# Tuning a minibinder against a Burkholderia PAAR protein

The binder covers a patch of its target, a PAAR domain-containing protein from Burkholderia, made up of a strand near the C-terminus and the loops around it. All structures here are generated by a model, and every effect on binding is predicted from them rather than measured.

Target sequence: MSQRAMICVGDTTTHGGRVLEGDASATIEGKPIAGVGHKVMCPHCKGVFPILPDAGRVIPHQINGRDTAVAGMKTACGATLIASQHAMSLDDIG

Starting binder, 84 residues: RRVELEARADESGEEPVFIVREGGRRAELRELWEALPEEDRRAIAAYVRRYGRRHRVRITGEDSSPMELVRRFLALARASVAAQ

Backbone model:
Amino acid sequence: MSQRAMICVGDTTTHGGRVLEGDASATIEGKPIAGVGHKVMCPHCKGVFPILPDAGRVIPHQINGRDTAVAGMKTACGATLIASQHAMSLDDIG
Amino acid sequence: RRVELEARADESGEEPVFIVREGGRRAELRELWEALPEEDRRAIAAYVRRYGRRHRVRITGEDSSPMELVRRFLALARASVAAQ
């Protein structure tokens, strides 16, 4: 069962980075929910990198046409997204 | 104190099933669906048709009512089906 918390602006990565962007129209506790293509700052890799699509998703959940980011997804620099909140999560049963 | 809402599709894939858990107790609450305005029900139905067979959404709140959690789900559903 792959229940995964949604990623929001301000969430961290395994590289000590932070999510910079999200969709302002979809929030959890006032923080915009992030998706594929939203930018993540990475101090280890010294740059800003987009969130990458989750390999193996058959039909990705989307917010405003953008695949929803959940814990465990990767950025272009190879960092893994870490959720700061568990108030809203997706369970992909397909 | 802690309330959890799970939203998923019914057998037909046309409507949501709202399952509420609080203090270890579980209830399926059709009243929450029936209490929504028609416009809101249409938005949720569109979400359920697109995502409800493959995705379940879990929403947790502290000291939140079940209807408050349904409203948070509705906001997600509207943002998820806001197609061009």
């Amino acid at each position: 069962m792959s229940q995964r918390a949604m990623i929001c602006v301000g969430d961290t990565t395994t590289h000590g980075g932070r999510v910079l962007e999200g969709d302002a129209s979809a929030t959890i506790e006032g923080k915009p929910i992030a998706g594929v293509g939203h930018k993540v700052m990475c101090p280890h890799c010294k740059g800003v990198f987009p969130i990458l699509p989750d390999a193996g998703r058959v039909i990705p959940h989307q917010i405003n046409g953008r695949d929803t980011a959940v814990a465990g997804m990767k950025t272009a620099c190879g960092a893994t997204l870490i959720a700061s909140q568990h108030a809203m999560s997706l369970d992909d049963i397909g | 104190r802690r309330v959890e809402l799970e939203a998923r599709a019914d057998e037909s894939g046309e409507e949501p099933v709202f399952i509420v858990r609080e203090g270890g107790r579980r209830a399926e609450l059709r009243e929450l669906w029936e209490a929504l305005p028609e416009e809101d029900r249409r938005a949720i139905a569109a979400y359920v048709r697109r995502y409800g067979r493959r995705h379940r959404v879990r929403i947790t709140g502290e000291d939140s009512s079940p209807m408050e959690l349904v409203r948070r789900f509705l906001a997600l559903a509207r943002a998820s089906v806001a197609a061009q």

Binder strand 4 pairs with the target's backbone at A87, S89 and D91. Helix 2 lies against the target loop around H61, while helix 3 reaches target M6, I63 and M88. Each candidate is made from, and compared with, the best design so far, called the parent.

## 1. Y47N

Binder Y47, in helix 2, rests against target H61 and hydrogen-bonds to it. After Y47N, is the binder predicted to bind more or less avidly?

Apparently neither; predicted binding looks unchanged, and the parent stays. N47 only grazes H61, and binder Y51 and S80 lose their hydrogen bonds to the target Q62 backbone. New packing may compensate: binder H55 meets target P60, and binder L76 meets H61.

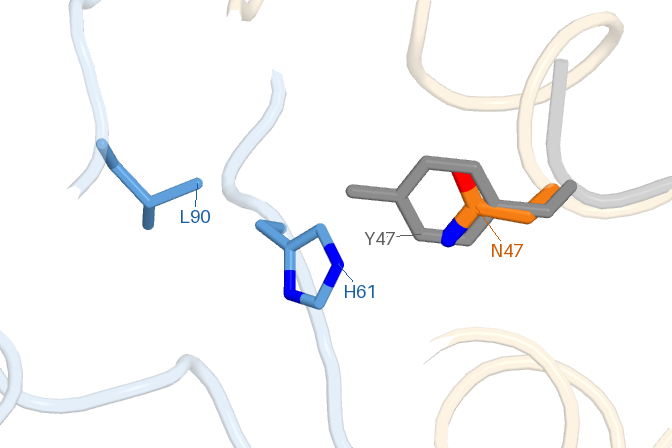
Y47N beside target H61 and L90, with the old side chain gray, the new one orange and target residues blue. The close-ups each come from a single predicted structure, whose polar contacts are dashed; the discussion ignores those that don't recur across predictions.

## 2. R53M, R58P, L76Y

Binder R53 brushes target I93, R58 hydrogen-bonds to target Q3 and the S89 backbone, and L76 nestles against target M6, I63 and M88. True or false: R53M, R58P and L76Y together would boost predicted affinity?

False; predicted affinity drops sharply, and the mutations are discarded. No reliable bound arrangement emerges. Proline lacks the backbone NH used in strand pairing, which makes R58P a suspect, but this candidate cannot separate the three changes.

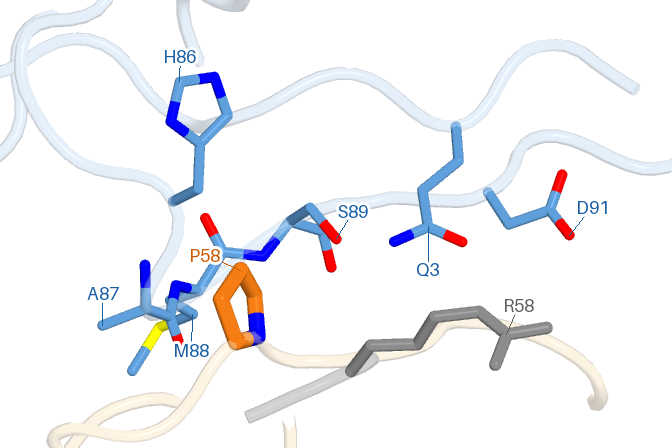
R58P, laid onto the parent's pose, near target Q3, M88 and S89.

## 3. R56H, L76Y, A82Q

Binder R56 pairs with the target D91 backbone and leans on I93, L76 sits against target M6, I63 and M88, and A82 skims target N64. What impact do R56H, L76Y and A82Q have on modelled binding strength?

Modelled strength decreases greatly, so the parent stands. The binder cannot be placed with confidence. L76Y is shared with the previous candidate, suggesting a common cause without proving one.

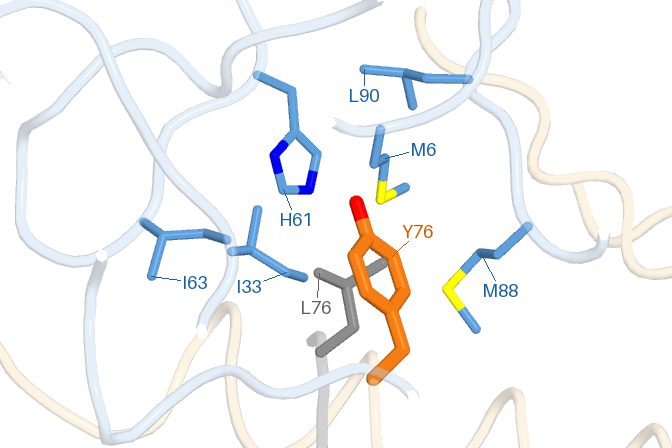
L76Y among target M6, I33, I63 and M88.

## 4. L76T

L76T alone replaces the helix 3 leucine that touches the target's nonpolar M6, I63 and M88. Is it likely to harm binding?

Yes, it is predicted to be very harmful, and it is dropped. There is no dependable complex to inspect. Threonine is shorter, more polar and less suited to a helix, so it probably covers this greasy patch poorly.

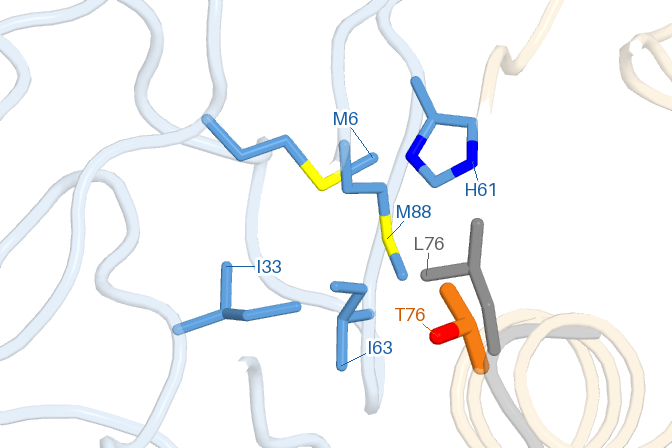
L76T with target M6, I63 and M88.

## 5. L76Y

L76Y on its own puts an aromatic ring where the binder's leucine meets target M6, I63 and M88. Does it favour or disfavour predicted binding?

It strongly disfavours predicted binding, and leucine stays. Again the binder finds no convincing placement. This mutation alone could account for candidates 2 and 3, though their other changes are not cleared. With both threonine and tyrosine faring badly, the patch seems to need a nonpolar side chain of about leucine's size.

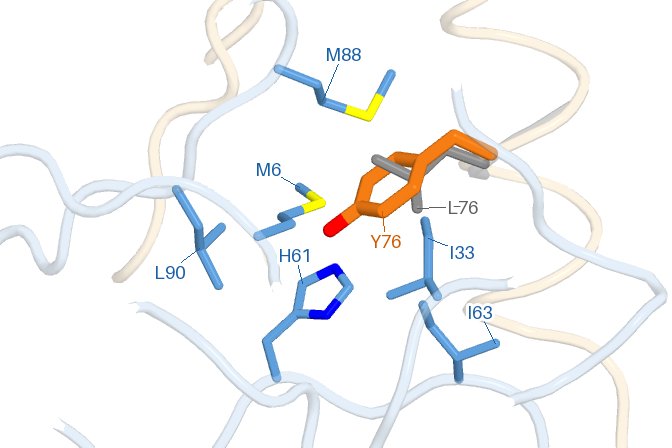
L76Y with target M6, H61, I63 and M88.

## 6. I59V

Binder I59, in strand 4, lies against target M88. Does the modelled binder hold on more or less avidly after I59V?

Neither, it seems; modelled binding is about the same, and the parent is kept. Valine still reaches M88. Both residues are nonpolar and suit strands, so the extra carbon of isoleucine appears dispensable.

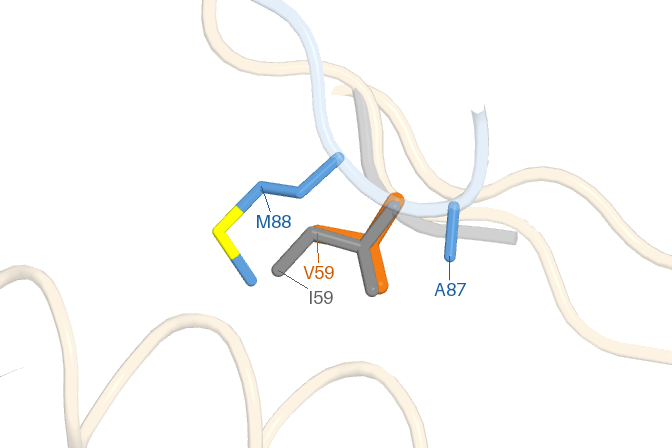
Binder I59V beside target A87 and M88.

## 7. I59V, S80H

Binder I59 contacts target M88, and S80, in helix 3, hydrogen-bonds to the target Q62 backbone. True or false: I59V with S80H would raise computed affinity?

False; computed affinity goes down, and the pair is set aside. The new contacts are too uncertain to read. Because I59V alone is neutral, S80H is the likelier cause, perhaps because a ring cannot fit where serine approaches the target backbone.

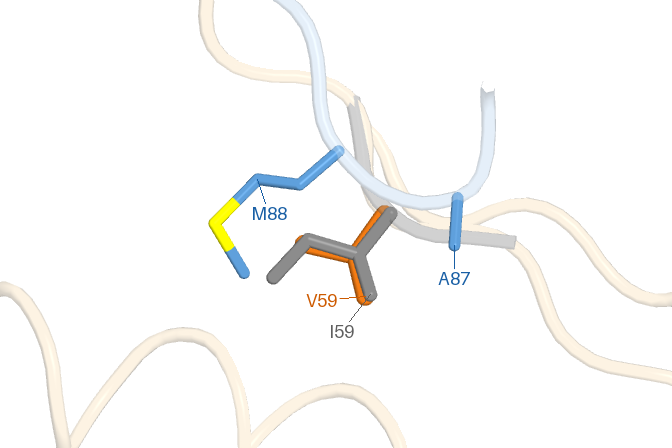
Binder I59V with target A87 and M88.

## 8. Y47I, A82S

Binder Y47 offers target H61 both packing and a hydrogen bond, while A82 hardly reaches target N64. How do Y47I and A82S affect predicted binding strength?

Predicted strength decreases steeply, and neither is kept. No trustworthy complex results. Since asparagine is tolerated at 47, losing tyrosine is an incomplete explanation. Isoleucine's branching near the backbone may fit poorly, or A82S may weaken helix 3.

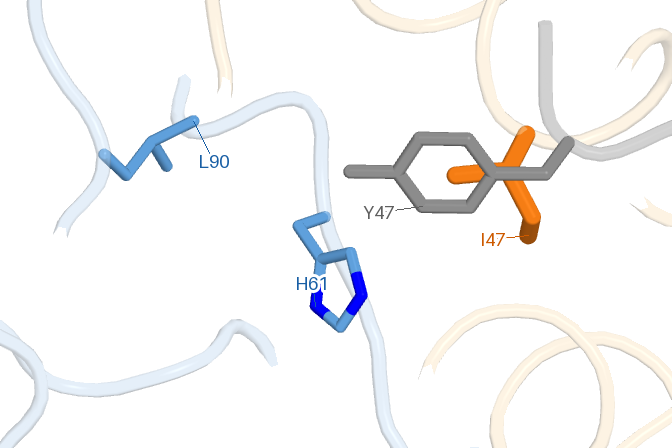
Y47I near target H61 and L90.

## 9. R56Y, V57I, R58S

Along binder strand 4, R56 contacts target D91 and I93, V57 lightly touches target M88, S89 and L90, and R58 engages target Q3 and S89. Are R56Y, V57I and R58S likely to be harmful to binding?

No, they are predicted to be neutral, and the parent remains. Y56 adds packing and a hydrogen bond to D91, I57 settles against L90, and S58 gives up Q3. The backbone bonds to D91 and S89 survive, which may explain why such different side chains are tolerated.

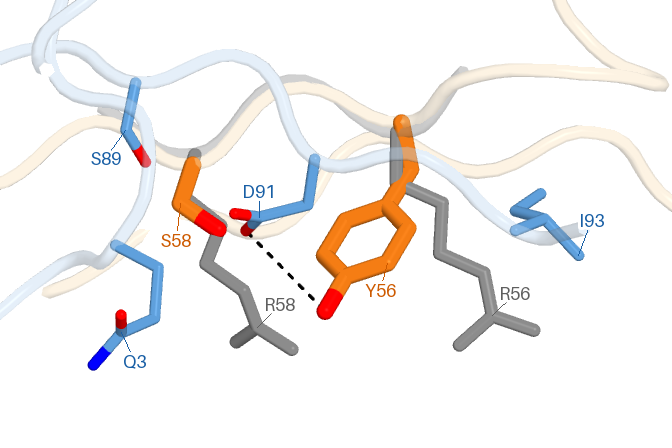
R56Y and R58S with target Q3, S89, D91 and I93.

## 10. R54A, S80R

Binder R54 rests on target I59 and shares a backbone hydrogen bond with I93; binder S80 bonds to the target Q62 backbone. Do R54A and S80R favour or disfavour modelled binding?

They heavily disfavour it in the model and are rejected. The binder's position becomes uncertain. Alanine could lose packing and arginine could crowd the target loop, but neither effect is isolated.

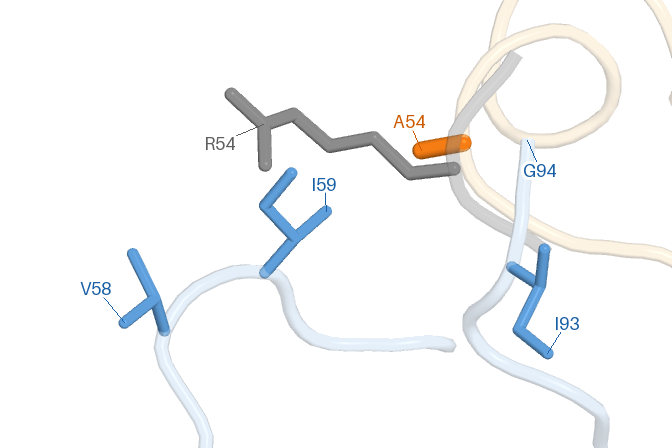
R54A near target V58, I59, I93 and G94.

## 11. I59V, R72N, S80K

Binder I59 touches target M88 and S80 bonds to target Q62, while R72 has no lasting target contact. After I59V, R72N and S80K, is binding expected to be more or less avid?

Far less avid, the prediction suggests, so the parent carries on. No clear binding geometry emerges. Every candidate with a larger residue at 80 has now fared worse, which points to limited room there, although R72N may contribute.

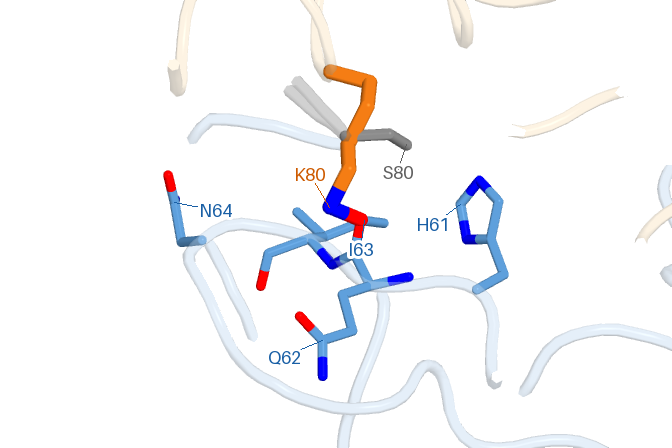
S80K beside target H61, Q62, I63 and N64.

## 12. R53Y

Binder R53, in helix 2, makes only glancing contact with target I93. True or false: R53Y would improve predicted affinity?

False; predicted affinity falls, and arginine is retained. Tyrosine touches I93 just as faintly, so the contacts do not explain the loss.

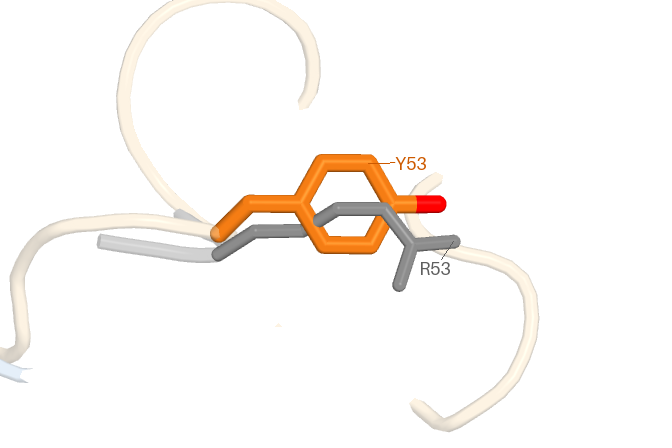
R53Y, with no target residue close enough to be drawn.

## 13. A45L, H55T, S64A

Binder H55, in strand 4, hydrogen-bonds to the target I59 backbone and lies against H61 and L90. Binder A45 and S64 have no steady partner on the target. What do A45L, H55T and S64A do to computed binding strength?

Computed strength increases, and this candidate becomes the parent. T55 keeps only the L90 contact, binder R56 gains packing against target D91, and L45 and A64 remain off the interface. Threonine favours strands and might steady the pairing, but the credit belongs to the group.

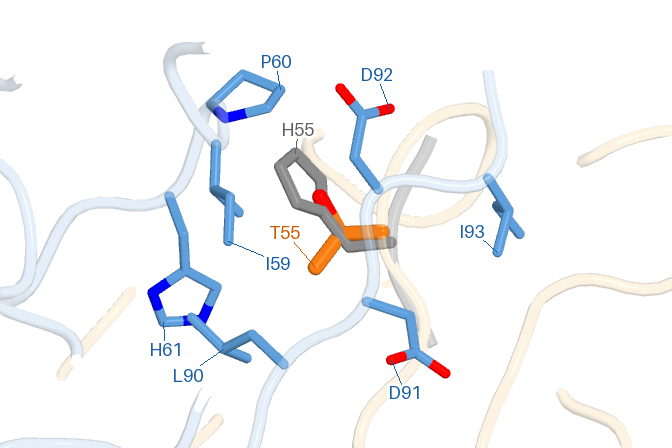
H55T among target I59, H61, L90 and D91.

## 14. T60I

Binder T60, in strand 4, shares a backbone hydrogen bond with target A87. Is T60I likely to hurt binding?

No, it is predicted to be beneficial, and it joins the parent. I60 preserves the backbone bond. Elsewhere, binder S80 gains a hydrogen bond to target H61, while binder R58 loses a salt bridge to target D91. Isoleucine keeps threonine's strand-friendly branching and may subtly shift the binder's seating, but its own contacts do not explain the gain.

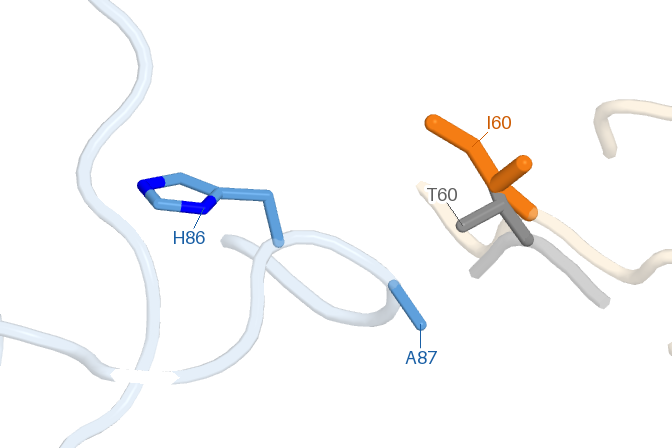
T60I beside target H86 and A87.

## 15. I60F, A82L

Binder I60 pairs with the target A87 backbone, and A82 just brushes target N64. Do I60F and A82L favour or disfavour predicted binding?

They disfavour predicted binding by a wide margin and are not carried forward. F60 keeps the backbone bond and adds packing against A87, L82 still scarcely meets N64, and binder R58 regains its salt bridge to target D91. These added contacts do not account for the decline, and either mutation could be responsible.

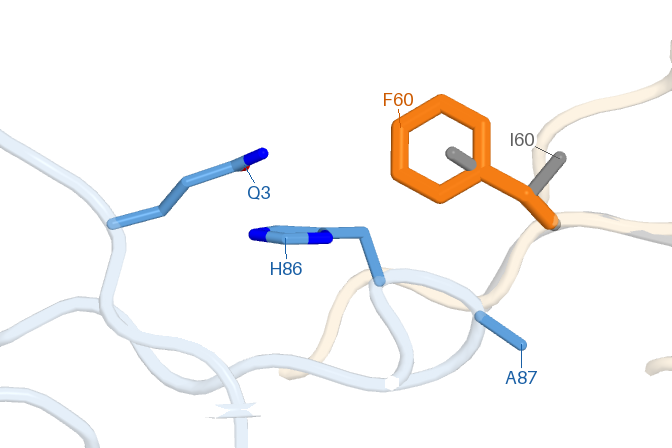
I60F with target Q3, H86 and A87.

## 16. L29G, W33F

Binder L29, in a loop, and W33, in helix 1, make no sustained contact with the target. After L29G and W33F, does the modelled binder bind more or less avidly?

More avidly, according to the prediction, and both mutations are kept. Neither new residue engages the target, and binder L76 loses a contact with target H61. The interface offers no explanation; the pair may instead help the binder's own fold.

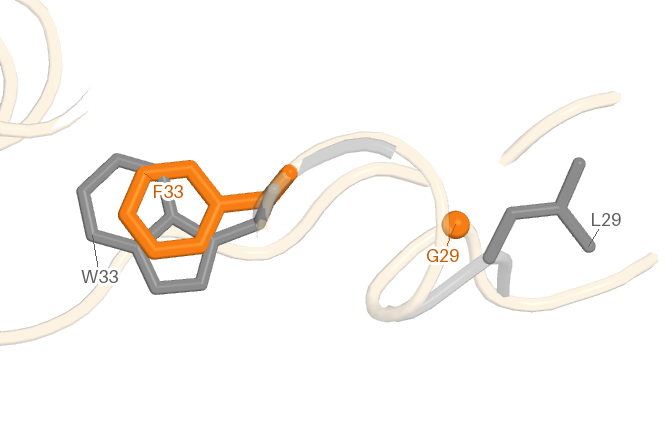
L29G and W33F, with no target residue near enough to be drawn.

## The resulting design

Candidate 16 is the best overall, with far better predicted binding than the start and a confidently modelled interface. It carries L29G, W33F, A45L, H55T, T60I and S64A.

Final sequence: RRVELEARADESGEEPVFIVREGGRRAEGRELFEALPEEDRRAILAYVRRYGRRTRVRIIGEDASPMELVRRFLALARASVAAQ

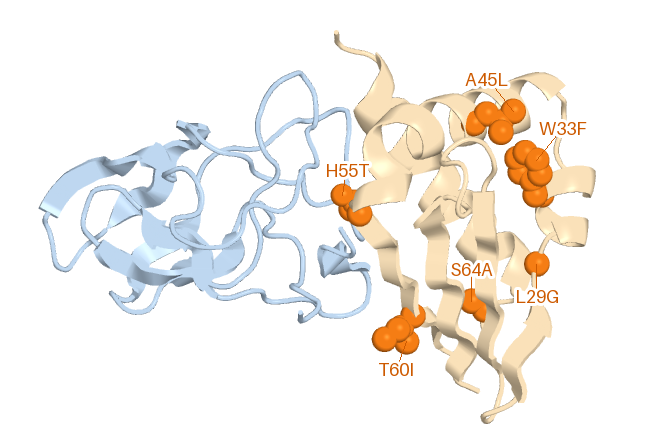
The whole final complex, with the target pale blue, the binder pale orange and side chains that differ from the start as orange spheres.

## What this target wants from a binder

The predictions favour a binder strand, positions 55 to 60, that pairs with the backbone of target A87, S89 and D91, extended by binder R54's backbone bond to target I93. Side chains at 56 to 58 have some freedom, and either isoleucine or valine at 59 covers target M88. Isoleucine is preferred to threonine at 60. Threonine at 55, against target L90, is supported only as part of a group.

On helix 3, the predictions favour leucine at 76 against target M6 and M88, and a small hydrogen-bonding serine at 80 beside target H61. On helix 2, Y47 and Y51 cover the H61 loop, although asparagine is tolerated at 47. Changes away from the interface can also help.

The clearest things to avoid are threonine or tyrosine at 76 and tyrosine at 53, followed by bulky residues at 80. Proline at 58, isoleucine at 47, alanine at 54, phenylalanine at 60 and replacements for A82 appear only in unfavourable combinations, so their individual costs remain uncertain.